A helical minibinder against a DUF192 domain

The starting design is a 65-residue, three-helix minibinder that lies across surface loops of a DUF192 domain-containing protein from Chitinophagaceae.

Target sequence: MNKLVITFCILLLSSVASAQPTEVQAKKLQGYFFSGSDAMLKDGPNCFVITKKQEFEKLFGKGRADTPNFSKEWMLVLLMPATKKDIQLEFNRISMKAGTFVEVYCDFNKLRGKMLTYETNPIAVCTIPRFEKVKTINFYEERKKGLELVTSVEVKH

Starting binder sequence: NDQREAVEAIRRELTGAPREELERRAAAAHEMFRYLRRHGGDSDPANAMRNYLQALMYVLEQLQQ

Folding the sequences together gives this model.
Amino acid sequence: MNKLVITFCILLLSSVASAQPTEVQAKKLQGYFFSGSDAMLKDGPNCFVITKKQEFEKLFGKGRADTPNFSKEWMLVLLMPATKKDIQLEFNRISMKAGTFVEVYCDFNKLRGKMLTYETNPIAVCTIPRFEKVKTINFYEERKKGLELVTSVEVKH
Amino acid sequence: NDQREAVEAIRRELTGAPREELERRAAAAHEMFRYLRRHGGDSDPANAMRNYLQALMYVLEQLQQ
Repeated sequence: MNKLVITFCILLLSSVASAQPTEVQAKKLQGYFFSGSDAMLKDGPNCFVITKKQEFEKLFGKGRADTPNFSKEWMLVLLMPATKKDIQLEFNRISMKAGTFVEVYCDFNKLRGKMLTYETNPIAVCTIPRFEKVKTINFYEERKKGLELVTSVEVKH
Repeated sequence: NDQREAVEAIRRELTGAPREELERRAAAAHEMFRYLRRHGGDSDPANAMRNYLQALMYVLEQLQQ
């Protein structure tokens, strides 16, 4: 009797453990430009996970009415150093892995047309829901030949 | 919110402008914003320029879609 119940519980746990990949729905935002210190940026791709208003203000300044509600959402930011290249940064897709990792697949290499007449910091911004069990957000660059890890961010709750 | 309404009003005024004009305005606004921040920090003029830039970037991003 008890052995059959244990067997069913093991089988049920095995079925749950083979969890399906989960797409994370992101809200892409517009009207953002980098307002922080250039010292915050490394050469090449920069990836940020913003979980608090103070972190948001370091990148975008105080007093923006469109500041996310960080009790419900996190903001993901892709940034490049200042350049005249018209680079379109993109969030290609975002998925959840093992309930504890968010996997962000990005394009950092999409050039639009002509050189700009001024320098900017290429940027892309989205929000995702806050996930209490997520500990790590991994940012990957999608290349023709595969994926390359850009950075791994520990989430500060 | 007054900031949200100000930005939305600027976006409406910029909608329909030629891309070349918007890029010229963006170049000037970025230079002015950096100058105001360097010389005044979080001043009312710097914050007004930030609102203008927010609206400009929004409209330019719409043209790229």

Binder helix 2 covers target Phe33, Ser35 and Tyr118, helix 3 runs past target Gln30, Gly31, Phe33 and Arg64, and helix 1 reaches target Ala65. All structures and binding effects here are computed and await testing by experiment. Each mutant is built from and compared with the reference, the best design so far. Mutations are always in the binder.

The first mutant is Glu23Arg + Phe33Tyr + Gln64Met. Binder Glu23 grazes target Tyr118, binder Phe33 rests against target Phe33 and Ser35, and binder Gln64 hydrogen-bonds to target Arg112. The modelled interface improves, and this becomes the reference. The binder shifts, its Tyr33 bonding to target Ser35 and the backbone of target Phe33 and Phe34, while its Arg37 gains a salt bridge to target Asp38. Neither of the other new residues holds a steady contact. The new seating may explain the gain, but no mutation is isolated.

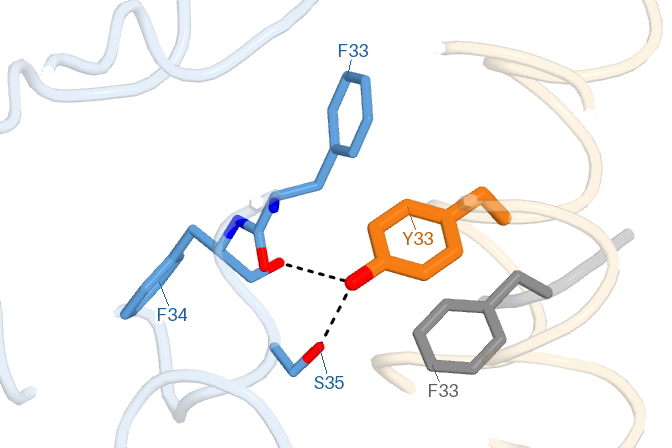
Phe33Tyr beside target Phe33, Phe34 and Ser35, with the old side chain gray, the new one orange and target residues blue. Each close-up shows one of several predicted models, with close polar atoms joined by dashes; the text goes by what most predictions agree on, which may be fewer bonds.

His30Ile + Arg34Tyr replaces a histidine lying against target Tyr118 and an arginine paired with target Glu119. Predicted affinity falls sharply, and no reliable binding arrangement emerges. Loss of the charge pair or a poor fit of the branched isoleucine could be responsible.

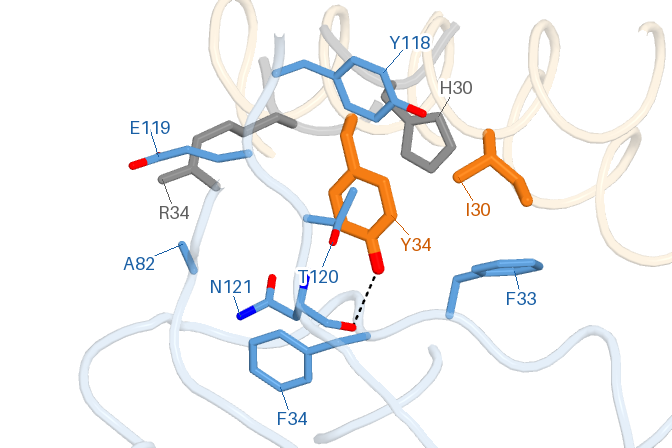
His30Ile and Arg34Tyr near target Phe33, Tyr118 and Glu119.

Gln3Trp alters a helix 1 residue that only brushes target Arg64 and Asp66. The mutation is predicted to stabilize the complex and is kept. The indole lies against target Gly31 and Arg64, and binder His30 regains contact with target Phe33. The broad ring probably covers surface that glutamine leaves exposed.

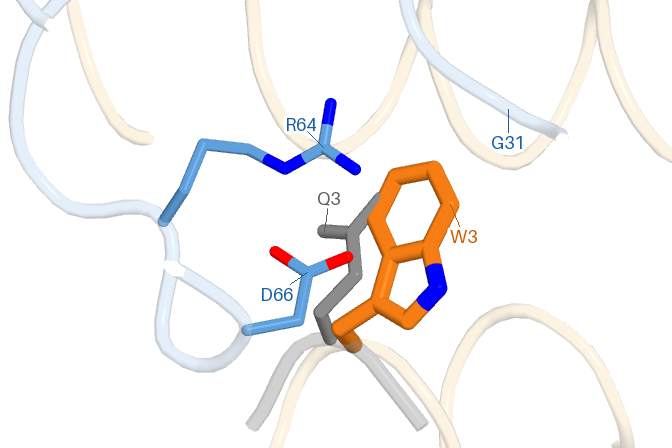
Gln3Trp with target Gly31, Arg64 and Asp66.

Asp42Glu lengthens a loop residue that forms a salt bridge with target Lys62. It is predicted to be neutral and is not carried forward. Glutamate scarcely meets the lysine, which suggests that this pair contributes little.

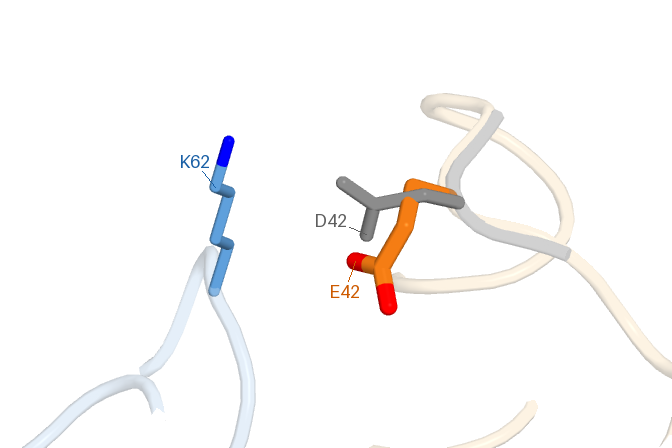
Asp42Glu beside target Lys62.

In Ala26Ile + His30Tyr + Arg38Asn + Met64Phe, the original alanine and histidine both contact target Tyr118, and the histidine also meets target Phe33. The arginine pairs with target Asp38, and the methionine skims target Tyr118. The mutant ranks far lower and cannot be placed with confidence. Larger side chains may crowd target Tyr118, although the lost salt bridge is another candidate.

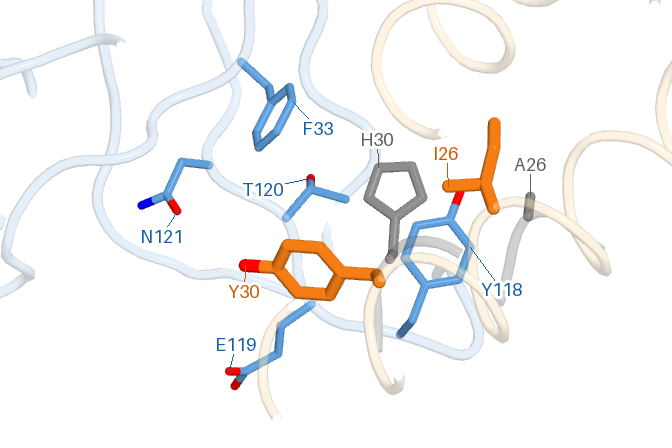
Ala26Ile and His30Tyr near target Phe33, Tyr118 and Thr120.

Ala27Val + Tyr33Phe changes an alanine at the fringe of target Thr117 and Tyr118, and a tyrosine bonded to the backbone of target Phe33 and Phe34. Predicted affinity is essentially unchanged, and the reference stands. The valine remains marginal, while the phenylalanine nestles against target Phe33, Phe34 and Ser35. The tyrosine's hydrogen bonds therefore seem dispensable.

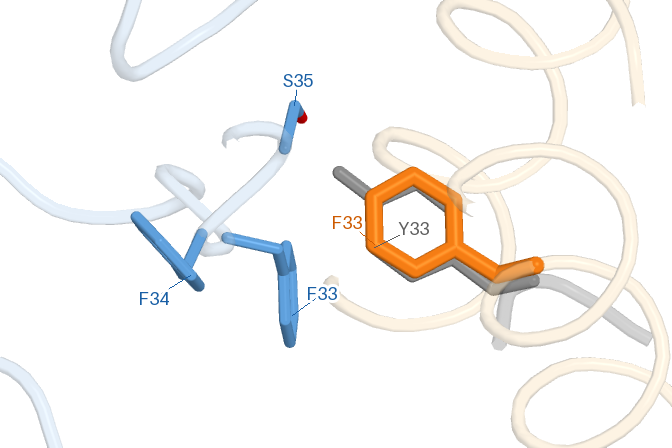
Tyr33Phe against target Phe33, Phe34 and Ser35.

Asp2Pro + Tyr33Phe removes the same hydroxyl along with a helix 1 aspartate that has no lasting target contact. The pair is predicted to be beneficial and gives the next reference. Binder Pro2 now touches target Ala65, and the phenylalanine sits as in the preceding mutant. That comparison points tentatively to proline, which offers nonpolar surface and suits the start of a helix.

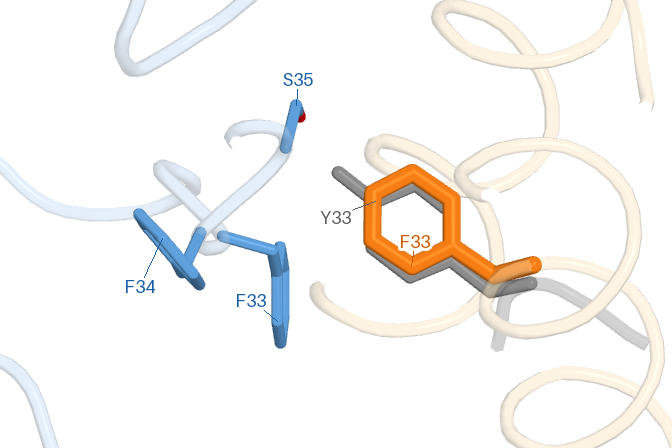
Tyr33Phe with target Phe33, Phe34 and Ser35.

Of the residues changed in Ala17Phe + Phe33Met + Pro45Ala + Leu56Ala, only binder Phe33 steadily engages the target, at target Phe33, Phe34 and Ser35. The mutant ranks higher and becomes the reference. Methionine keeps only the target Ser35 contact, and the other new residues make no lasting ones. However, binder Gln54 gains hydrogen bonds to target Ser35 and the target Phe60 backbone, and binder His30 reaches target Thr120, while binder Arg37 loses a bond to target Asn121. Together the mutations may let the helices settle more favorably.

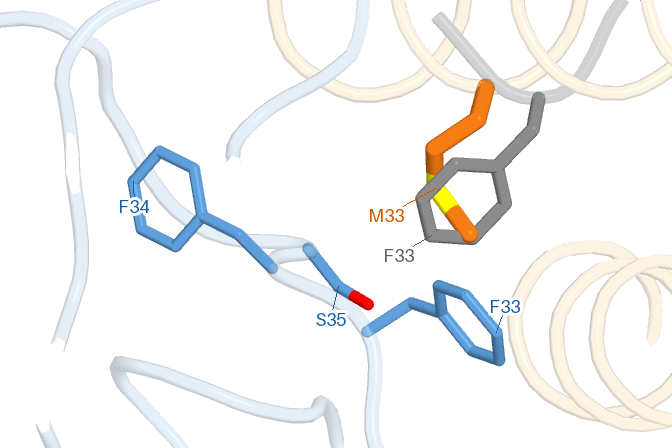
Phe33Met beside target Phe33, Phe34 and Ser35.

Arg37Leu + Glu61Val puts aliphatic groups at two charged sites. Binder Arg37 lies along target Phe34 and Ser35, bonds to the target Gly36 backbone and pairs with target Asp38, while binder Glu61 pairs with target Arg112. The modelled interface deteriorates severely, leaving no well-defined complex. The likely cause is that neither replacement can supply these polar interactions.

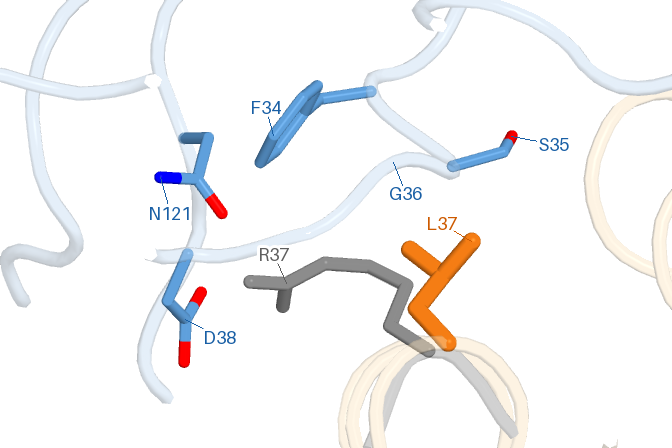
Arg37Leu, overlaid on the earlier design's pose, near target Phe34, Ser35, Gly36 and Asp38.

Arg34Lys + Gln54Asp changes the partner of target Glu119 and a helix 3 glutamine that bonds to target Ser35, Arg64 and the backbone of target Phe33 and Phe60. The combination is predicted to be strongly deleterious, and its placement is uncertain. Lysine keeps the charge but changes the geometry, whereas aspartate is shorter than glutamine and lacks its donor amide. Either difference may matter.

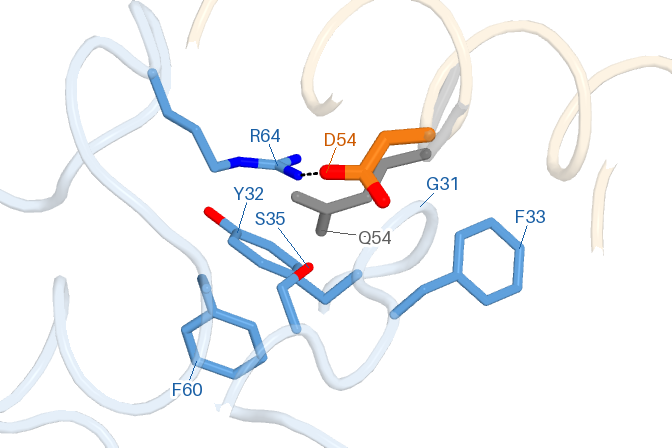
Gln54Asp among target Phe33, Ser35, Phe60 and Arg64.

Asn47Tyr + Gln54Trp + Glu61Met + Gln62Leu resurfaces helix 3. Besides the network around binder Gln54, it involves the asparagine's bond to the target Lys62 backbone, the glutamate's bridge to target Arg112 and a glancing contact of binder Gln62 with target Gln30. Predicted affinity falls steeply, with no dependable pose. These largely nonpolar replacements probably match the target's polar groups poorly.

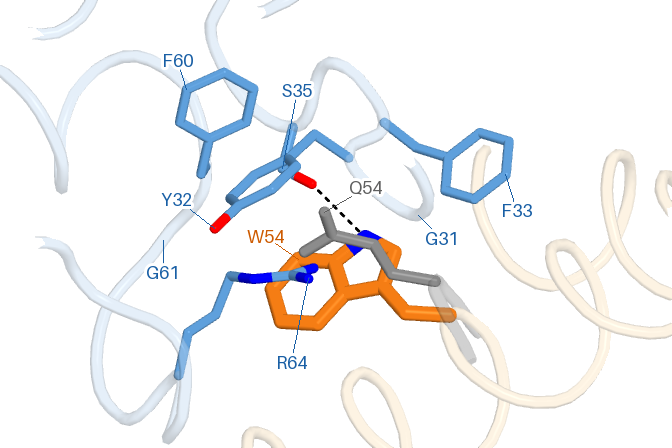
Gln54Trp near target Phe33, Ser35, Phe60 and Arg64.

His30Tyr + Asn47Asp + Gln54Tyr + Tyr58Val revisits binder Asn47 and Gln54. It also alters the histidine set against target Phe33, Tyr118 and Thr120, and a tyrosine covering target Gln30, Gly31 and Phe33. This is predicted to destabilize the complex greatly, and the new contacts cannot be assigned. Reshaping so much of the surface around target Phe33 plausibly spoils the fit.

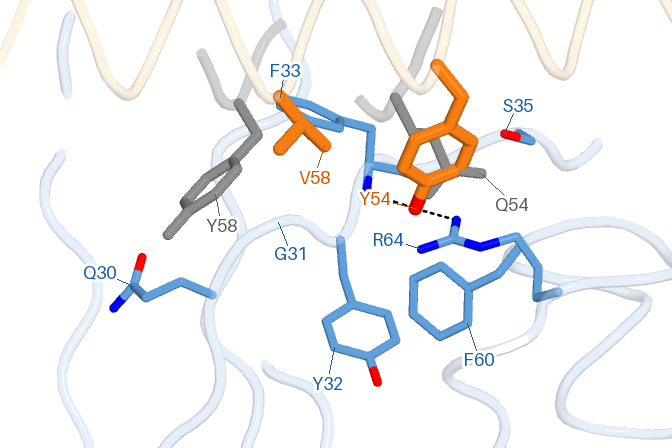
Gln54Tyr and Tyr58Val with target Gln30, Gly31, Phe33 and Arg64.

Met33Glu + Arg37Thr changes two helix 2 residues resting on target Ser35, the arginine also engaging target Phe34, Gly36 and Asp38. The mutant ranks lower. Glutamate hydrogen-bonds to target Ser35 and threonine still touches it, but the salt bridge is gone, and binder Ala26 and His30 lose contacts. A more negative surface may be unwelcome near target Asp38.

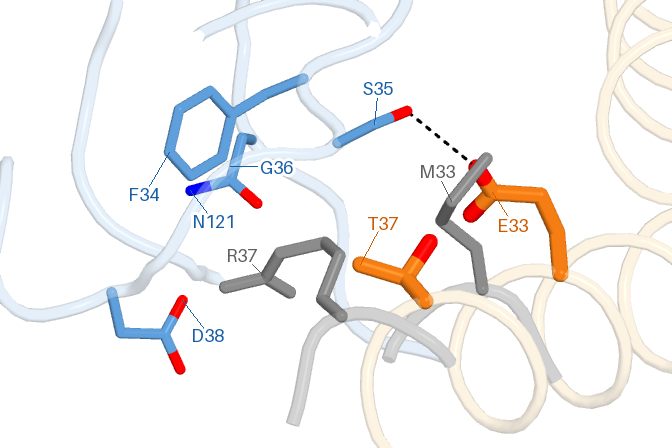
Met33Glu and Arg37Thr near target Phe34, Ser35 and Asp38.

Ala27Asp + Gln54Val replaces an alanine now resting on target Tyr118 and the glutamine bonded to target Phe33, Ser35, Phe60 and Arg64. The modelled interface deteriorates markedly. Aspartate gains a bond to target Thr117, but binder Ala26 and His30 each lose contact nearby. Valine touches target Phe33 without making the glutamine's hydrogen bonds, suggesting that packing alone is insufficient there.

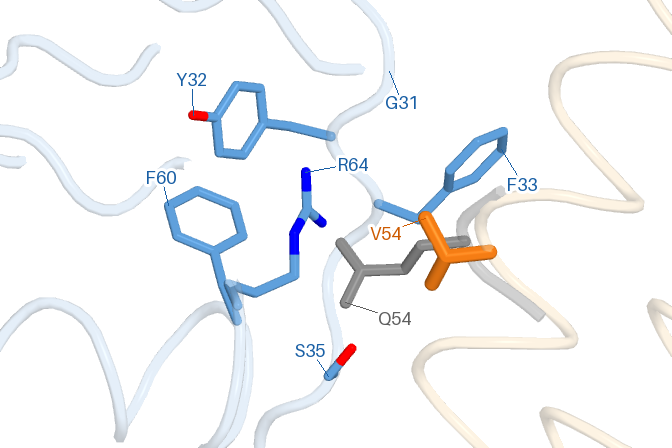
Gln54Val among target Phe33, Ser35, Phe60 and Arg64.

In Arg23Leu + Met33Ala + Glu61Val, the original arginine brushes target Thr117 and Tyr118, the methionine meets target Ser35, and the glutamate pairs with target Arg112. The mutant ranks far below the reference. Leucine stays marginal, alanine and valine hold no steady contact, and binder Gln54 loses its bond to target Ser35. Lost packing and the lost charge pair may both contribute.

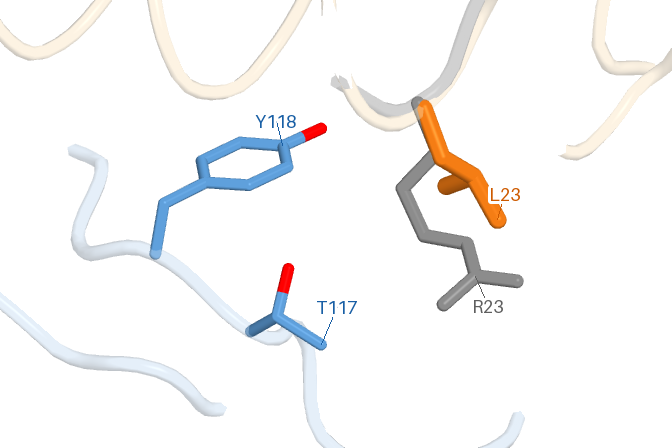
Arg23Leu beside target Thr117 and Tyr118.

Arg34Leu + Arg37His + Asn51Asp changes the partners of target Glu119 and Asp38, plus an asparagine bonded to the backbone of target Lys62 and Gly63. It is predicted to be highly deleterious, and no trustworthy pose results. Removing positive charges while adding a negative one probably undermines the match to the target's acidic residues.

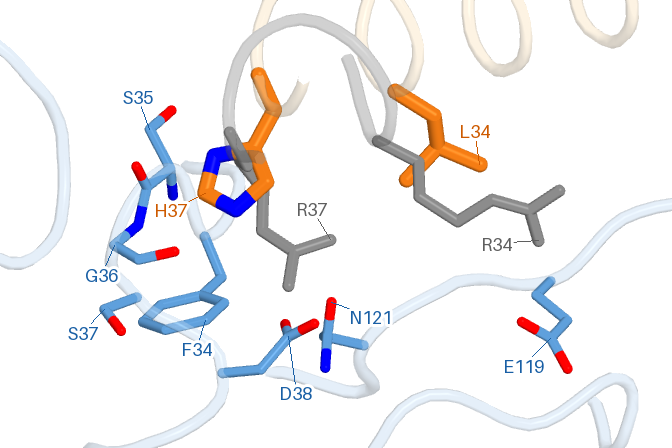
Arg34Leu and Arg37His near target Ser35, Asp38 and Glu119.

The best design is the reference established by Ala17Phe + Phe33Met + Pro45Ala + Leu56Ala, which also carries Asp2Pro + Gln3Trp + Glu23Arg + Gln64Met. It ranks far higher than the start, and its interface is predicted with confidence.

Final binder sequence: NPWREAVEAIRRELTGFPREELRRRAAAAHEMMRYLRRHGGDSDAANAMRNYLQAAMYVLEQLMQ

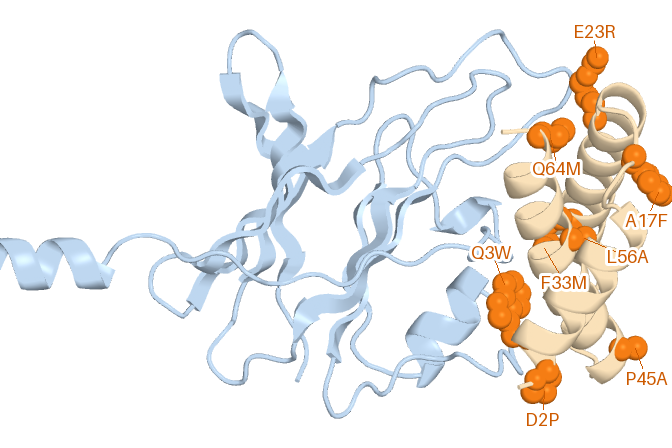
The final complex, with the target pale blue, the binder pale orange and side chains that differ from the start as orange spheres.

The predictions favor a binder that surrounds target Phe33 with its own His30, Gln54, Met57 and Tyr58, and meets the target's exposed backbone with the amides of binder Asn47, Asn51 and Gln54. Complementary charges flank this center: binder Arg34 with target Glu119, binder Arg37 and Arg38 with target Asp38, and binder Glu61 with target Arg112. Binder position 3 benefits from tryptophan, and position 2 probably from proline. Position 33 accepts methionine or an aromatic ring, and position 42 either acidic residue. The models disfavor replacing binder His30 or Gln54 and removing the charges at binder positions 34, 37 and 61, although that evidence comes entirely from combined mutations.